# Side-chain changes in a minibinder for an archaeal 8-oxo-dGTP diphosphatase

An exposed β-strand poses an awkward chemical problem. Its backbone offers hydrogen bonds to any strand that lines up beside it, but a binder must also accommodate the greasy, polar and charged side chains around that seam. The site on this 8-oxo-dGTP diphosphatase, from a Nanoarchaeota archaeon, was of that kind, with a strand flanked by a helix.

Target sequence: MKRNVALIVLYDDKKRILLQQRTEDASRLPGYIAFFGGGIEKGETPEDAVKRETLEELNYKLINPKIVLTKQQKGKDFDGTKHVFIEKYDQNQQLILNEGRAMIWTHFDEIEHLKIINHDREIIKLLKLILEPSKAKKTSQERQNQQNTSK

Starting binder, 63 residues: MLIFRLTKKQAKRFTEELERNGISWIAAYSDDDDYAYVIIHPFENNLTEEELREIAQRIISQQ

Predicted starting complex, target first:
Amino acid sequence: MKRNVALIVLYDDKKRILLQQRTEDASRLPGYIAFFGGGIEKGETPEDAVKRETLEELNYKLINPKIVLTKQQKGKDFDGTKHVFIEKYDQNQQLILNEGRAMIWTHFDEIEHLKIINHDREIIKLLKLILEPSKAKKTSQERQNQQNTSK
Amino acid sequence: MLIFRLTKKQAKRFTEELERNGISWIAAYSDDDDYAYVIIHPFENNLTEEELREIAQRIISQQ
Repeated sequence: MKRNVALIVLYDDKKRILLQQRTEDASRLPGYIAFFGGGIEKGETPEDAVKRETLEELNYKLINPKIVLTKQQKGKDFDGTKHVFIEKYDQNQQLILNEGRAMIWTHFDEIEHLKIINHDREIIKLLKLILEPSKAKKTSQERQNQQNTSK
Repeated sequence: MLIFRLTKKQAKRFTEELERNGISWIAAYSDDDDYAYVIIHPFENNLTEEELREIAQRIISQQ
């Protein structure tokens, strides 16, 4: 059965993204770490769906979620399309999650050690590149550090 | 893997045809222009890079 889903990745200034830890008795992907989001309903755009799902799942109001990639995936675990949106986390909003699962702020460097399906690992690797700081700013800061340490 | 830099209109047509051929794909979007990057991996499709290139070339020649 083909699925059409909209996924939200909230991120912070500490190179972290917000993921869910599913319980061991979950109906889908028990014990796995996965994205927040859900199915796109009839008549919804992917943006409509991601706003609705994020409010329902996290009590979080998205302001200007940005679509960064779409993945069409064929497989036993998922057959369909994933629309992936990002937004910088507004820490002034309270995150409230349904009982029985947890939210985890996950650093990009931690992903290798977590129970995440390979297709989602691919998405997270691309997100790391998309959220990478500007090379120009990094190069200037590295040049200053080298001058300080050479003395 | 294969990466195609296409206008968003071209990418829409290309990914629709990839899907009809049973080929999984990723489309990554640029912030400030009308382009998308369509990415196809051999291992996700159980095909060699050469086989994928041949399918992609056939699709492009039909556009």

The binder's second strand paired with the target's, joining binder W25, A27 and Y29 through their backbones to target Q72, T70 and V68, respectively. Binder I26 lay among target L69, K71, E122 and L126. Each variant was made from the best design so far, called the baseline, and compared with it. All structures and binding outcomes here were computational predictions, and none was measured.

## W25S

Binder W25, in the pairing strand, rested against target T70 and Q72. With serine in its place, predicted binding was weaker than for the baseline, and the change was dropped.

S25 kept the backbone hydrogen bond to Q72 but neither side-chain contact. The binder shifted, and its I26 lost touch with target E122. Serine was probably too short to replace what the indole ring had provided.

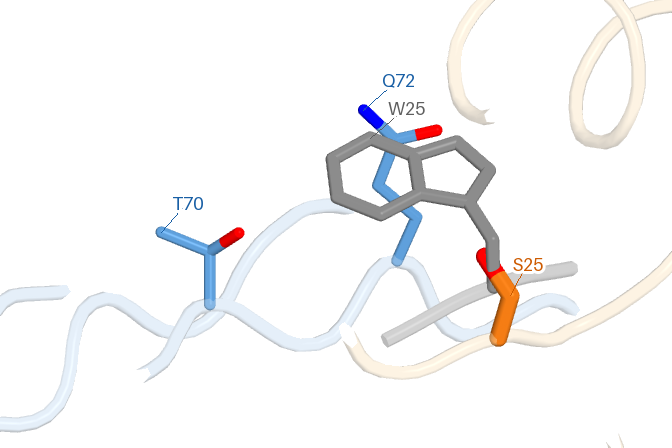
W25S beside target T70 and Q72, with the old side chain in gray, the new one in orange and target residues in blue. In every panel, a dashed line is a polar contact in that particular model; a bond that most other predictions lack is treated as absent in the text.

## A27D

Binder A27, in the middle of the same strand, shared a backbone hydrogen bond with target T70. A27D gave a far worse predicted binder and was set aside.

The variant could not be placed on the target with confidence, so its contacts were unknown. Aspartate is a poor strand former, and its charge may have been costly so close to the paired backbones.

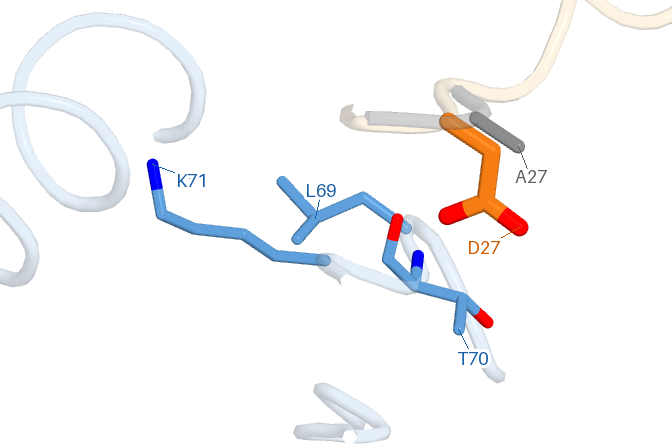
A27D laid onto the earlier design's pose, with target L69, T70 and K71.

## Y29S

Binder Y29 lay along target I67, V68, L69 and T70, with a backbone hydrogen bond to V68 and a further hydrogen bond to T70. Under Y29S, computed affinity fell steeply, so tyrosine stayed.

S29 held the backbone pairing and added a hydrogen bond to the V68 backbone, but the broad packing and the bond to T70 were gone. The new polar contact apparently did not make up for them in this arrangement.

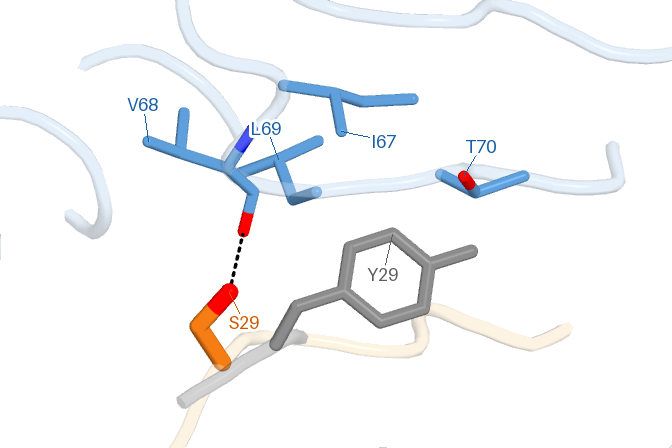
Y29S alongside target I67, V68, L69 and T70.

## D31P

Binder D31, in the loop after the pairing strand, touched target K66 and formed a salt bridge with it. Predicted binding for the proline variant was stronger, and it became the baseline.

P31 had no lasting contact with the target, and the binder settled in a different position. Direct contacts did not explain the gain. Proline restricts the backbone and may have favored a useful loop shape, while an exposed salt bridge can be worth little in water.

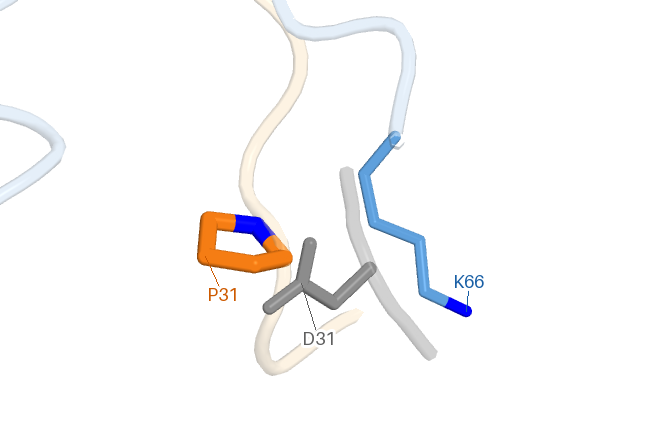
D31P near target K66.

## E19M

Binder E19, on the first helix, formed a salt bridge with target K2 and leaned against Q72. E19M made a better binder in the model and was carried forward with P31.

M19 kept the Q72 contact without the salt bridge, and the binder moved again. The benefit may have come from removing a carboxylate, which is costly to strip of water, while keeping a long side chain against Q72.

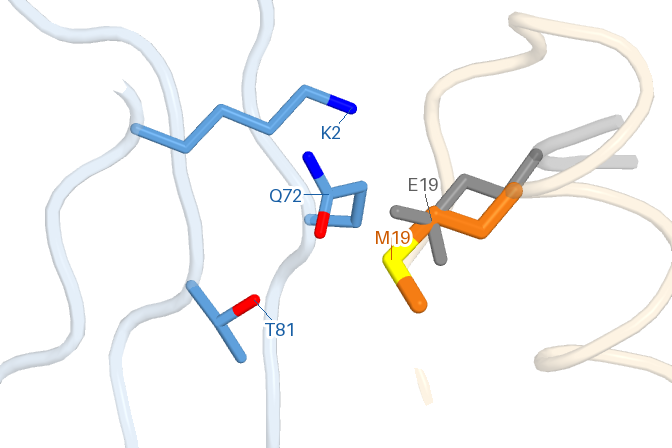
E19M with target K2, Q72 and T81.

## Y29G

Binder Y29 still spanned target I67 through T70 and hydrogen-bonded to T70. With glycine there, expected affinity held roughly steady, and the baseline was retained.

G29 kept only the backbone bond to V68. The binder repositioned, however, bringing its A28 against target L69 and its P31 against K66 and V68. Those contacts plausibly compensated for the missing ring, an adjustment not seen when serine was tried in the starting design.

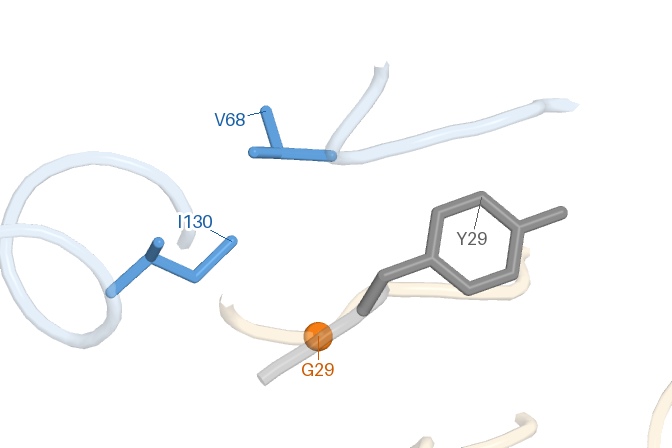
Y29G with target V68 and I130, the old binder laid onto the new pose.

## A27M

Binder A27 contributed its backbone bond to target T70, and methionine offered a longer, uncharged side chain there. Predicted binding was far weaker than for the baseline, and alanine remained.

The backbone bond survived. Binder E44 even regained a salt bridge with target K71 and a contact with H119, both present at the start, so the contacts did not account for the loss. Taken with A27D, the result suggested that this position had little tolerance for anything larger than alanine.

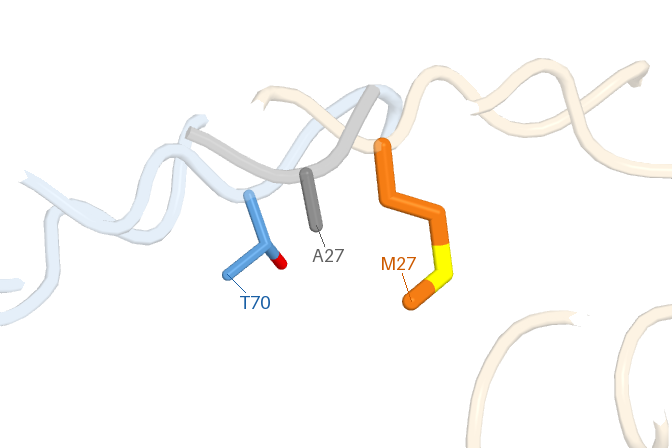
A27M next to target T70.

## I39K

Binder I39, on the third strand, made a hydrophobic contact with target L126. I39K yielded a worse predicted binder and was not kept.

K39 formed a salt bridge with target E122 instead. As the binder moved, its W25 reached target K71, but its H41 no longer nestled against E122. Trading a nonpolar contact for a charge pair seemed a poor exchange beside this helix.

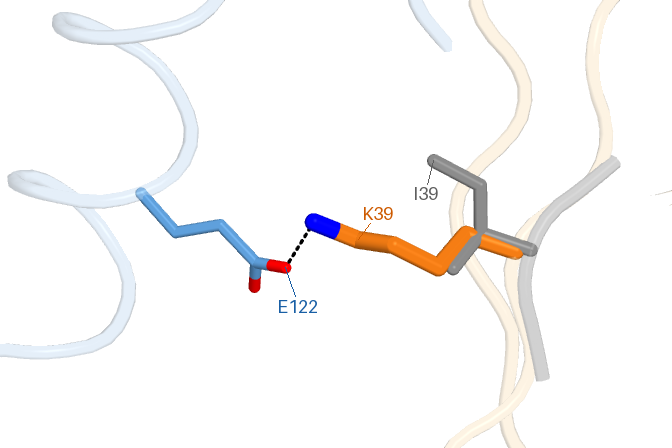
I39K with target E122, the old binder laid onto the new pose.

## M19K

Binder M19 rested against target Q72. Under M19K, modelled affinity was essentially unchanged, and methionine stayed.

K19 made the same contact, presumably through its hydrocarbon stem. Since lysine matched methionine and methionine had outperformed glutamate, the position appeared to suit a long side chain without a negative charge.

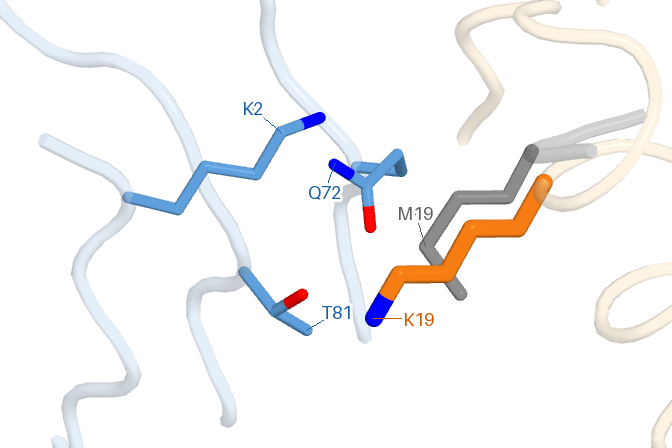
M19K with target K2, Q72 and T81.

## Y29F

Binder Y29 combined ring contacts along the target strand with a hydrogen bond to T70, and phenylalanine removed only its hydroxyl. Computed binding was much weaker than for the baseline, so the change was discarded.

F29 still touched I67, V68 and L69 and paired with the V68 backbone, but it lost T70 altogether and the binder shifted. The hydroxyl probably anchored the ring. Glycine had done without that bond, so it seemed to matter when a side chain occupied this space and no compensating contacts formed.

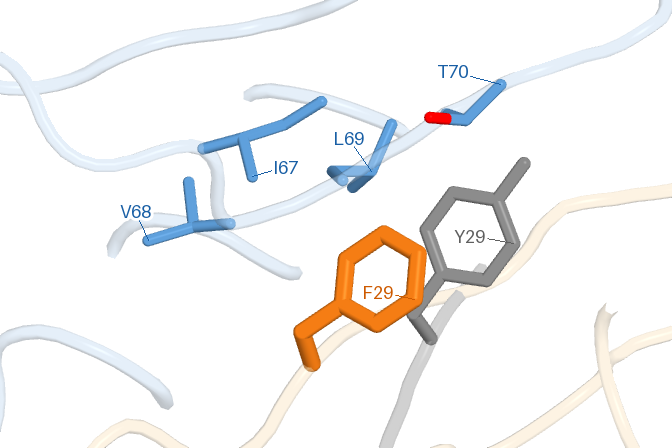
Y29F alongside target I67, V68, L69 and T70.

## E44M

Binder E44, in a loop, sat near the like charge of target E122. Replacing it with neutral methionine gave a worse predicted binder, and glutamate was kept.

M44 only grazed target H119. Binder S24 lost its hydrogen bond to the target K74 backbone, and binder H41 lost its packing against E122. Any relief from repulsion was apparently outweighed by disturbance of the neighboring contacts.

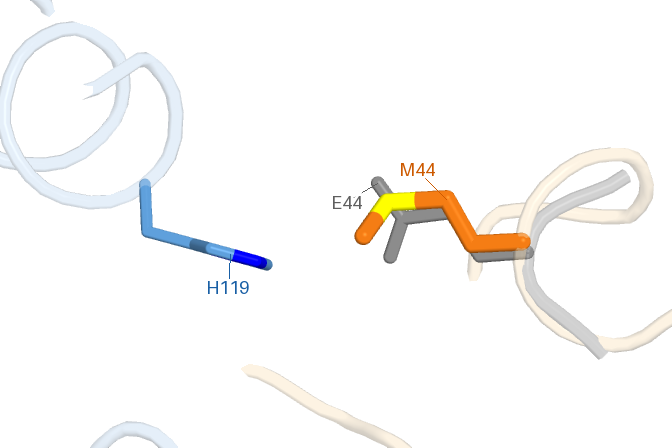
E44M with target H119, the old binder laid onto the new pose.

## D32M

Binder D32, another loop residue, had no consistent partner on the target. Under D32M, predicted affinity stayed about level, and the change was not adopted.

M32 reached target K137, and the backbone of binder G22 recovered a hydrogen bond to target K74. These peripheral additions may have been too exposed to count for much.

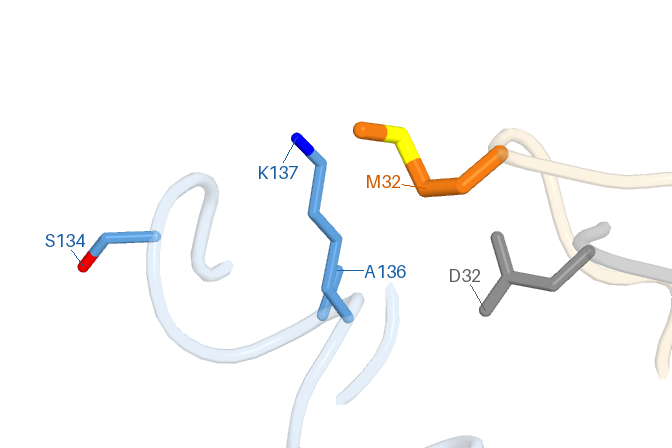
D32M near target S134, A136 and K137.

## M1P

Binder M1, at the amino terminus, made no regular contact with the target. The proline variant was predicted to bind more strongly and became the baseline, carrying M19 and P31 with it.

P1 did not engage the target either, although binder D32 now lay against target K137. The effect was presumably indirect, and that added contact was a weak explanation, since M32 had reached K137 without benefit.

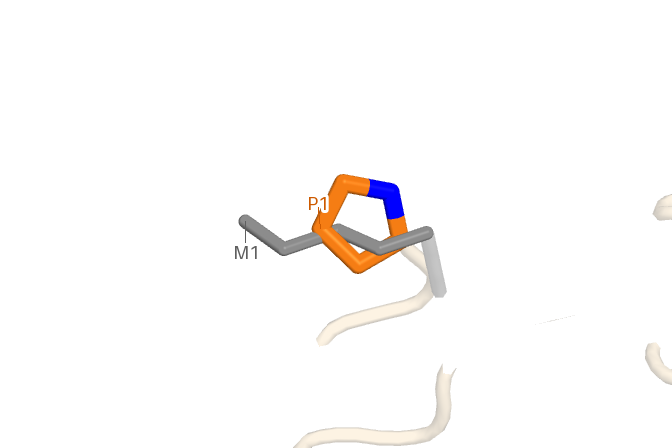
M1P, with no target residue close enough to be drawn.

## Y29G with proline at position 1

In the new baseline, binder Y29 retained its contacts with target I67 through T70, including the hydrogen bonds. Glycine again produced no clear change in predicted binding, and tyrosine was retained.

G29 kept the V68 backbone bond, and the binder again moved so that its A28 met target L69 and its P31 met K66 and V68. Binder D32 lost its contact and salt bridge with target K137. The repeat supported the idea of an alternative, roughly equivalent fit.

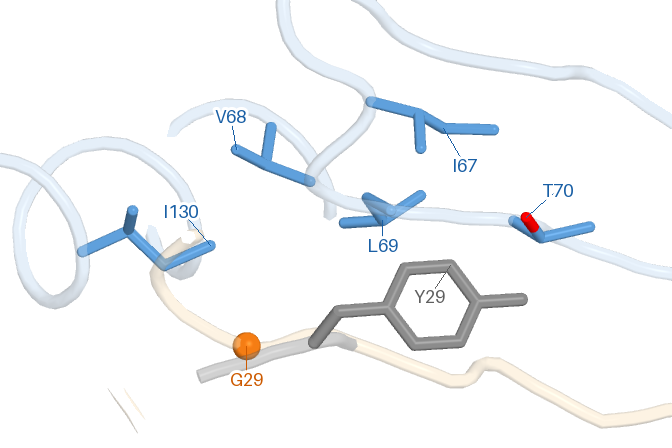
Y29G with target I67, V68, L69, T70 and I130.

## E44K

Binder E44 was still close to the negative charge of target E122. When its charge was reversed with lysine, expected affinity went down, and the baseline stood.

K44 formed a salt bridge with E122 but also approached the positive charge of target K71, and binder H41 again lost its packing against E122. With opposite target charges so near, the reversal probably exchanged one repulsion for another while unsettling H41, as methionine had.

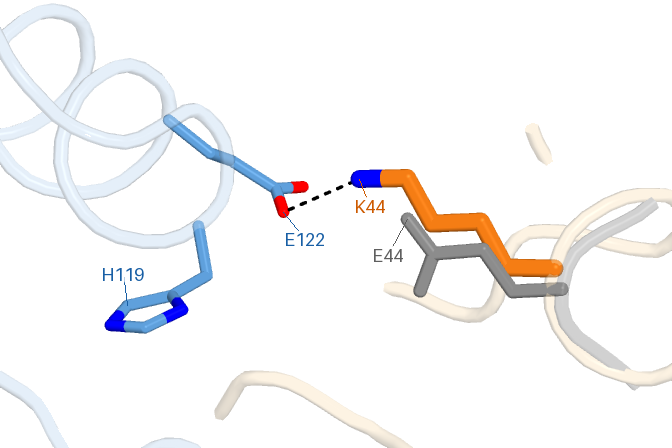
E44K near target H119 and E122.

## S30L

Binder S30, just past the pairing strand, had no persistent target contact. Modelled binding for S30L was weaker than for the baseline, so serine stayed.

L30 reached target I130, but neighboring binder Y29 lost its contacts with target I67 and T70, including the T70 hydrogen bond. The new hydrophobic contact likely came at the expense of the tyrosine's fit.

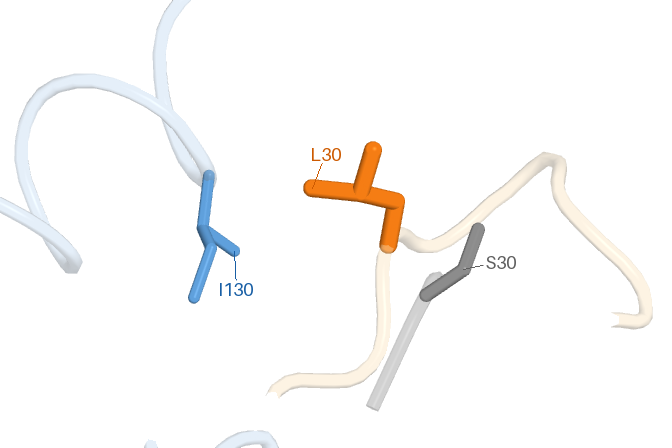
S30L next to target I130.

## W25N

Binder W25 covered target T70 and Q72 while pairing with the Q72 backbone. W25N left predicted binding about the same, and tryptophan was kept.

N25 preserved the pairing, touched Q72 and made an additional hydrogen bond to it. Binder E44 gained a salt bridge with target K71, while binder Y29 lost its I67 and L69 contacts and its bond to T70. Gains and losses may have balanced. Unlike serine in the starting design, asparagine still engaged Q72 with its side chain.

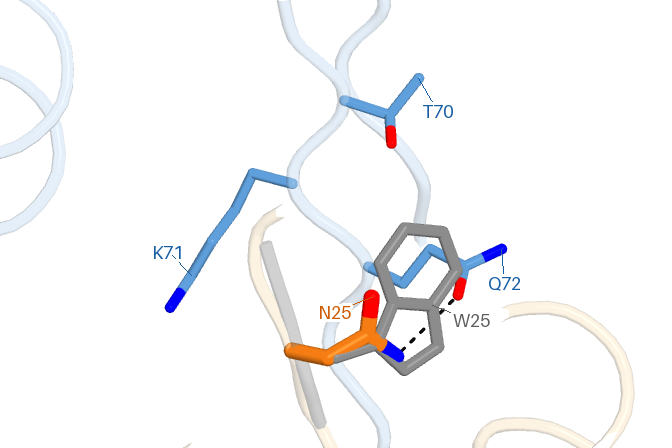
W25N with target T70, K71 and Q72.

## N45F

Binder N45, in a loop, hydrogen-bonded to target K74. Under N45F, computed affinity declined, and the change was dropped.

F45 found no stable partner. Binder H41 lost its packing against target E122, binder E44 moved away from E122, and binder D32 lost its packing against target K137. The ring could not replace the hydrogen bond and may also have rearranged the loop.

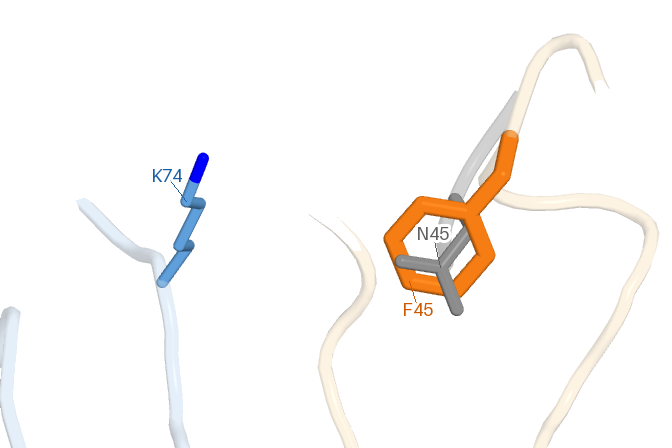
N45F near target K74.

## What this target wants from a binder

The best design combined D31P, E19M and M1P. It had a confidently modelled interface and was predicted to bind far better than the starting design.

Final sequence: PLIFRLTKKQAKRFTEELMRNGISWIAAYSPDDDYAYVIIHPFENNLTEEELREIAQRIISQQ

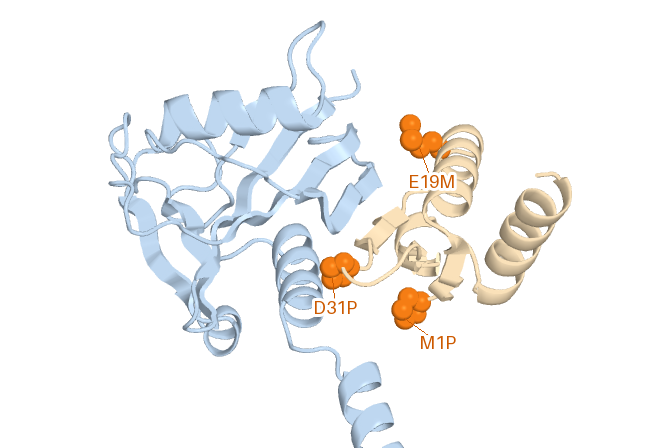
The final complex, with the target in pale blue, the binder in pale orange and side chains that differ from the start as orange spheres.

The predictions favored an interface built on backbone pairing between binder positions 25, 27 and 29 and target Q72, T70 and V68. Position 25 suited a side chain that engaged Q72, either tryptophan or asparagine. Position 27 favored alanine, with aspartate and methionine both very costly. Position 29 favored tyrosine with its bond to T70, or glycine with an adjusted fit, whereas serine and phenylalanine fared much worse.

Toward the target helix, the predictions favored nonpolar I39 against L126, alongside binder I26, which was never varied. They also favored keeping binder E44 and N45. Every variant that lost the packing of binder H41 against target E122 had weaker predicted binding, although that contact was never tested alone.

At the margins, the models preferred methionine or lysine at binder position 19 and proline at positions 1 and 31, where neither proline held a direct contact. They argued against adding a salt bridge or hydrophobic contact at the expense of existing ones, as with I39K, E44K and S30L.